# Fitting a minibinder to a bacterial NADAR family protein

The starting design was a 91-residue minibinder that rested three helices and a tail against its target, a bacterial NADAR family protein. Every structure and binding outcome here is a computed prediction, with nothing measured at the bench.

Target sequence: MNEITRFRDEYFFLSNMYPVPIEFEGVKYLCSESAYQASKCIDPKDREQFVSLDGYEAKKLSREIPWRSDWFDINLDVMCACLKDKFTRHPQLAEQLLATGDAKLIEGNTWDDQFWGVCDGVGENHLGKLLMQVRSELKEEKKNTSSNQQEI

Starting binder sequence: EEEEDEEEEDEEELATLERWLEQIIELTRQAVAEDPDEEYIREYLAKAEAALAALRSAASLDEISDFMEPGGPLYGVYRAMYGDDDDDAAR

Helix 1 of the binder ran from target D9 and F12, past target Y18 to P21, to target Q92 and L93. Helix 2 lay near target K28 and L30, helix 4 touched target F12 and Y56, and the acidic tail reached target K59 and R63.

Each round mutated the parent sequence, meaning the best design so far, and was compared with it. Residues belong to the binder unless labelled as the target's.

## Helix 1 and the acidic tail

In round 1, Q23M likely disfavored complex formation, according to the prediction. Q23, on helix 1, had packed against target Y18 and hydrogen-bonded to target Y18, Q92 and Q96. Methionine, similar in length but with no amide, only leaned on target Q92. Losing that polar network probably explained the drop, and Q23 stayed.

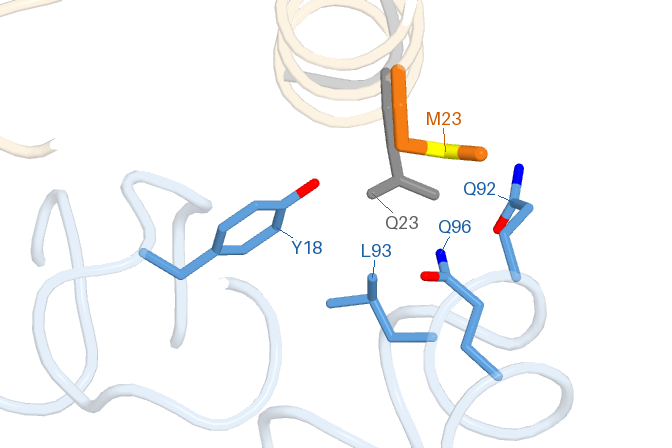
Q23M beside target Y18, Q92, L93 and Q96, with the old side chain in gray, the new one in orange and target residues in blue. Dashes in these pictures mark polar contacts in a single prediction; a bond that most other predictions lack is treated as absent in the text.

Round 2 brought V77A/D88T, which was predicted to be neutral for binding. On helix 4, alanine hardly reached target F12, where valine had packed. In the tail, threonine gave up the salt bridges from D88 to target K59 and R63, while R91 found target F115. Either the lost contacts mattered little or the new one offset them. Neither mutation was kept.

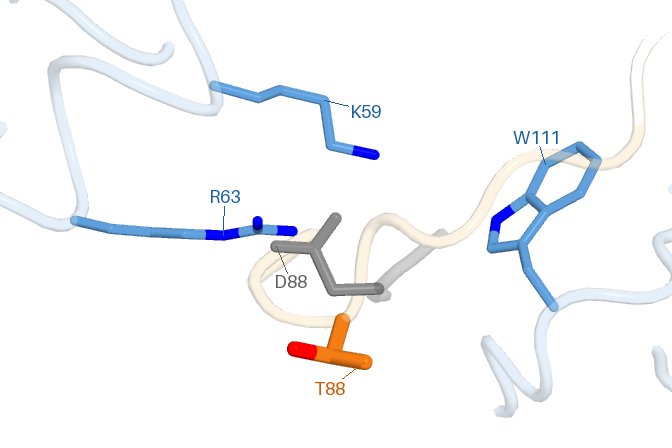
D88T with target K59, R63 and W111.

In the Q23L variant of round 3, predicted recognition of the target was poorer. Like methionine, leucine touched target Q92 but made none of glutamine's hydrogen bonds and lost the packing on target Y18. Two hydrophobic replacements had now fared alike, suggesting that this spot needed a polar partner. The parent sequence was unchanged.

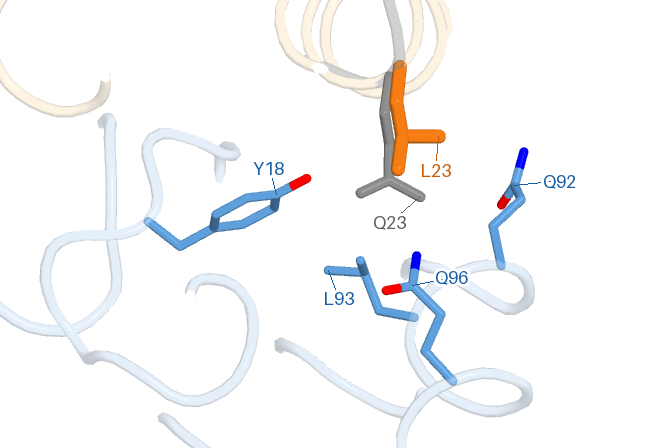
Q23L among target Y18, Q92, L93 and Q96.

After L27F in round 4, the computed affinity was about the same. Leucine had nestled against target V20, H90 and L93, and the larger ring added target Y18. The binder shifted, however: Q30 gained a hydrogen bond to the backbone of target R89, while W20 lost its bond to target D9 and Q23 lost those to target Q92 and Q96. Gains and losses may have cancelled, and L27 remained.

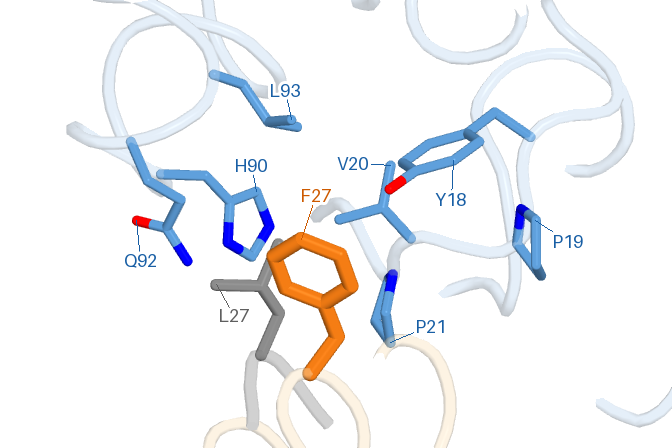
L27F with target Y18, V20, H90 and L93.

With E34D/D85E in round 5, the modelled affinity stayed roughly where it was. Both mutations kept the charge and changed the reach. The shorter D34 lost the salt bridges to target K28 and R89, while the longer E85 lay against target W111 as aspartate had. Those bridges seemed dispensable, as exposed ones often are. The pair was not carried forward.

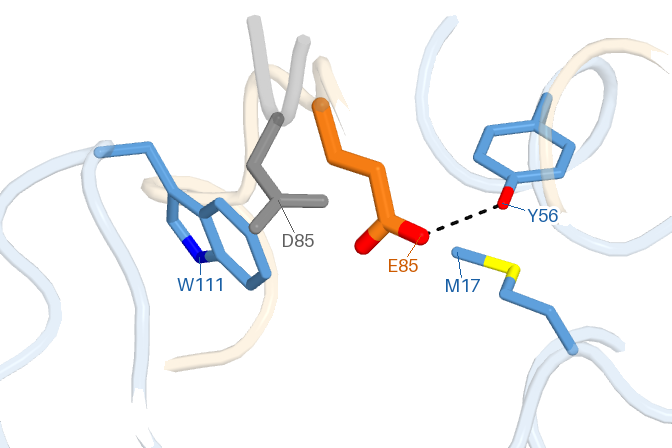
D85E near target M17, Y56 and W111, with the old binder laid onto the new pose.

## Along target D9, F12 and Y18

Introduced into the parent sequence in round 6, W20N produced a gain in predicted binding. The tryptophan on helix 1 had hydrogen-bonded to the backbone of target D9 and packed against target D9 and F12. Asparagine kept the bond and the contact with target F12, and T16 now touched target D9. Elsewhere, L27 replaced Q23 in contacting target Q92, and E34 lost its salt bridges.

The contacts alone did not explain the gain, though a compact amide may have suited this polar loop better than a bulky ring. W20N joined the parent sequence.

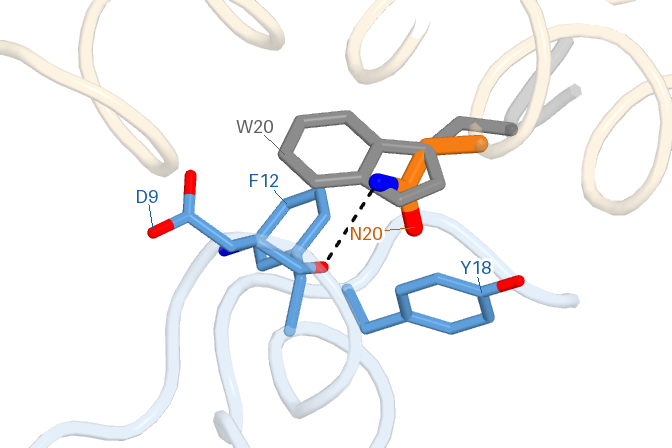
W20N beside target D9, F12 and Y18.

Round 7's N20M/R79I was predicted to disfavor complex formation. Methionine still touched target F12 but could not donate the hydrogen bond to target D9. On helix 4, isoleucine packed against target Y56 as arginine had, although neighboring A80 lost its contact there. The missing hydrogen bond was a plausible cause, but neither mutation was tested alone. Both were dropped.

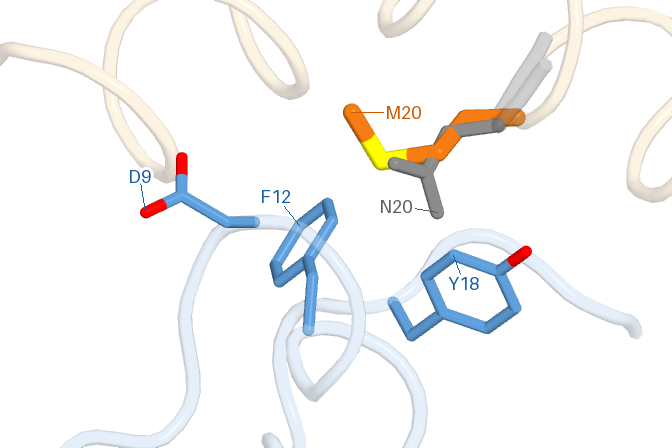
N20M beside target D9, F12 and Y18.

Round 8 tried L27F again, now alongside N20, and for predicted binding it was detrimental. The ring kept leucine's contacts with target V20, H90, Q92 and L93 and again added target Y18. Elsewhere, I41 came off target P21 and E34 regained its bridge to target R89. These changes gave no clear reason for the loss, but the extra bulk had helped in neither parent sequence. Leucine stayed.

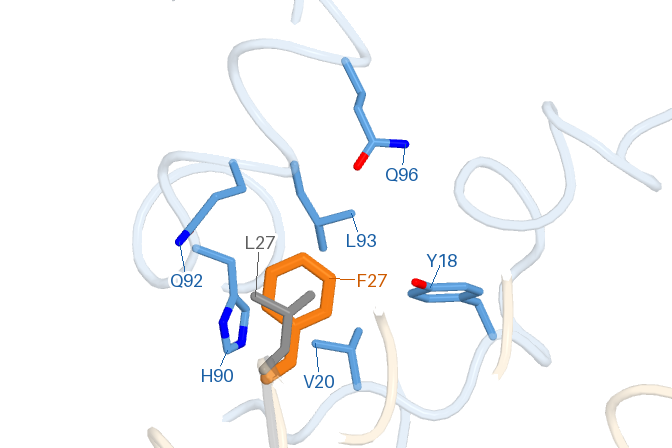
L27F with target Y18, V20, H90, Q92, L93 and Q96.

In round 9's I24V/A90P variant, modelled recognition of the target was essentially intact. Valine, one carbon smaller than isoleucine, still covered target Y18 and P19. In the tail, alanine had only grazed target K40, R63 and W67, and proline merely brushed target D113. With little altered at either site, a similar result made sense, and the parent sequence stood.

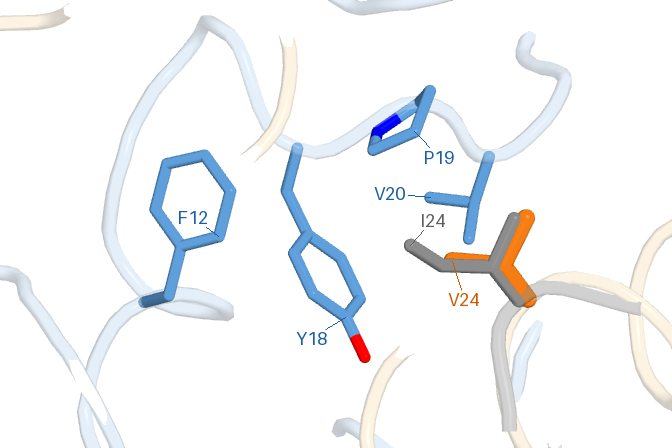
I24V with target F12, Y18, P19 and V20.

## Helices 2 and 4 and the tail

After Y44L/V77I in round 10, the predicted affinity was higher. On helix 2, tyrosine had touched target P19 and L30, and leucine reached target P21 as well. On helix 4, valine had touched target F12 and P19, and isoleucine kept only the former. Around them, E26 gained a hydrogen bond to target Q92, Y82 met target R8, and E38 replaced Y40 and I41 against target K28.

The new aliphatic side chains may have fitted these nonpolar surfaces more snugly, though the credit could not be split between them. Both entered the parent sequence.

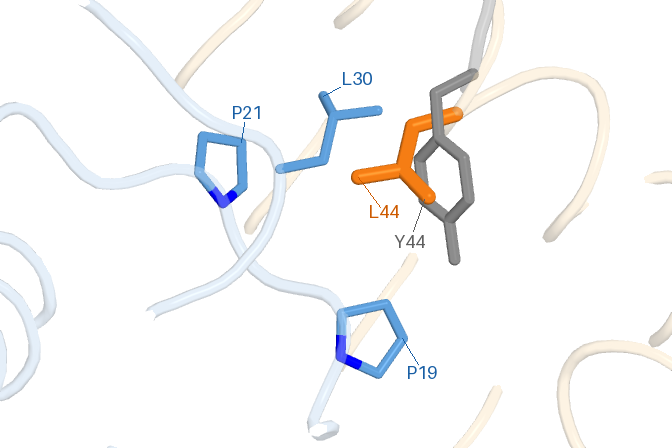
Y44L against target P19, P21 and L30.

With A90G in round 11, the computed affinity held about level. Alanine had only skimmed target Y36, Q37 and K59, whereas the more flexible glycine made a backbone hydrogen bond to target K40. Meanwhile, D87 stopped packing against target R63 and D88 lost its bridge to target K59. The tail appeared to trade one arrangement for an equivalent one, and A90 was retained.

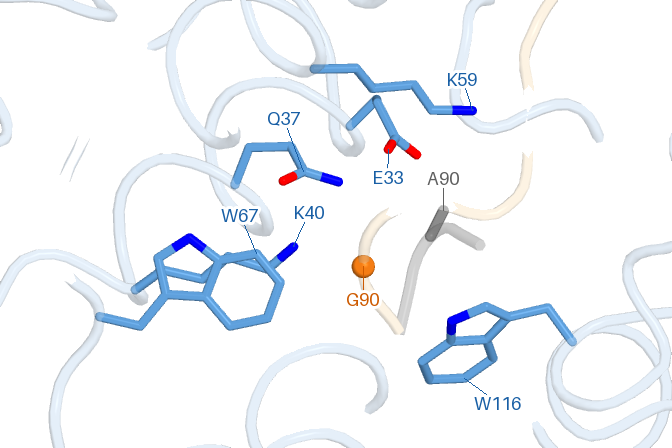
A90G near target Q37, K40, K59 and W67.

Added to the parent sequence in round 12, Y40A/M81N produced a loss in predicted binding. Y40 had spread across target L30, V51 and S52, and alanine reached only the last. M81 had lain against target R8 and F12; asparagine left the ring and hydrogen-bonded to the backbone of target D9. Y82 also lost its packing on target R8 and D9. Both mutations removed nonpolar surface, so either could have been responsible, and neither was kept.

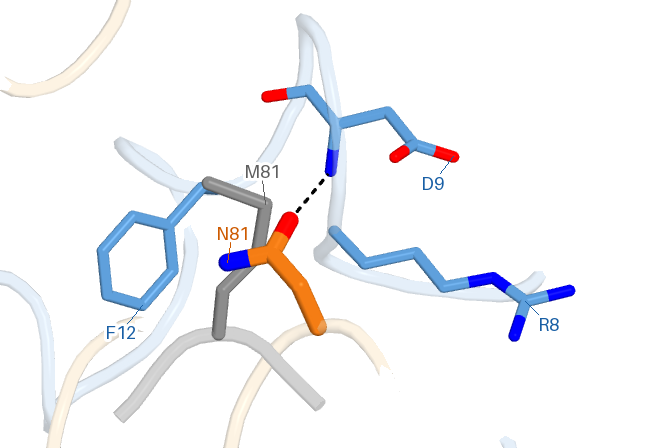
M81N beside target R8, D9 and F12.

## Around target Q92 and the target's D9 loop

In round 13, E26Q likely left complex formation unaffected, as modelled. Glutamine hydrogen-bonded to target Q92 just as glutamate had. A neutral amide partner can pair with either, which suggested that the negative charge was unnecessary. E26 stayed.

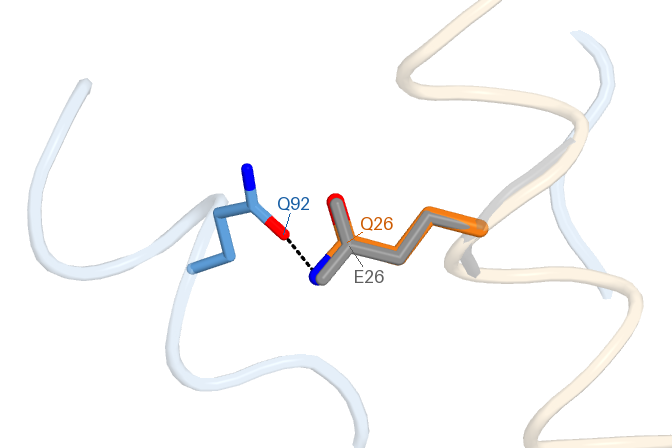
E26Q facing target Q92.

For predicted binding, round 14's T16V was neutral. Valine has nearly the shape of threonine and rested on target D9 in its place, so the hydroxyl seemed to add little. The bond from E26 to target Q92 and the bridge from D88 to target K59 disappeared at no evident cost. The parent sequence kept T16.

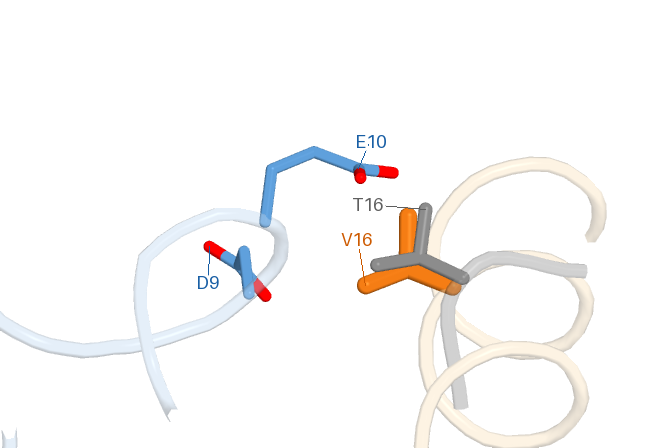
T16V next to target D9 and E10.

In round 15's variant, M81N alone, predicted recognition of the target was poorer. This time asparagine kept both of methionine's partners, target R8 and F12, and again bonded to the backbone of target D9. Farther off, Q23 replaced E26 and L27 at target Q92, and E38 left target K28.

An added hydrogen bond had accompanied a loss in both M81N variants, perhaps because a short polar group covered target F12 less well than methionine. M81N was discarded. It could have accounted for round 12 by itself, leaving the effect of Y40A unknown.

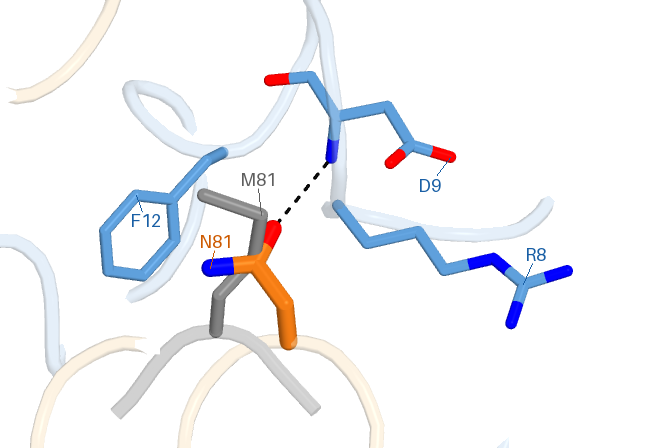
M81N with target R8, D9 and F12.

## The whole interface

The best design came from round 10 and carried W20N/Y44L/V77I. Its predicted binding was far better than the starting design's, and its interface was modelled with confidence.

Final binder sequence: EEEEDEEEEDEEELATLERNLEQIIELTRQAVAEDPDEEYIRELLAKAEAALAALRSAASLDEISDFMEPGGPLYGIYRAMYGDDDDDAAR

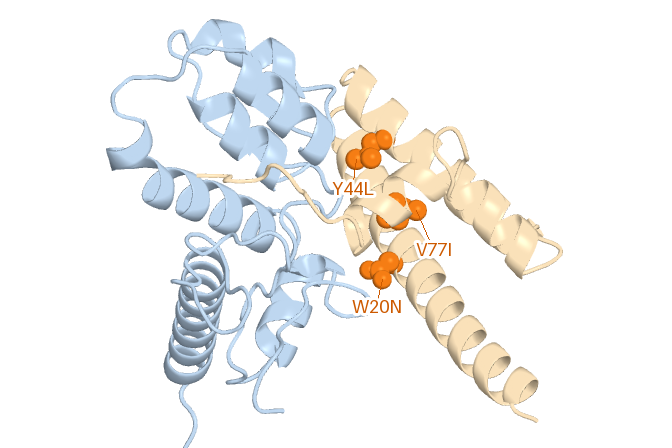
The whole final complex, with the target in pale blue, the binder in pale orange and the side chains that differ from the start as orange spheres.

The predictions favored two amides on helix 1: N20 for the backbone of target D9, and Q23 for target Y18 and Q96. Beside them, they favored medium-sized hydrophobic side chains, with L27 on target V20 and L93, I24 (or valine) on target Y18 and P19, and M81 on target R8 and F12. L44, on target P19, P21 and L30, and I77, on target F12, were favored as a pair.

The mutations tried at positions 16, 26 and 34 and in the tail made little predicted difference, even when salt bridges broke. The computed results argued against hydrophobic replacements for Q23, phenylalanine at 27, asparagine at 81 and the N20M/R79I combination. Overall, they favored amides facing this target's polar groups and moderately sized nonpolar side chains over its rings and prolines.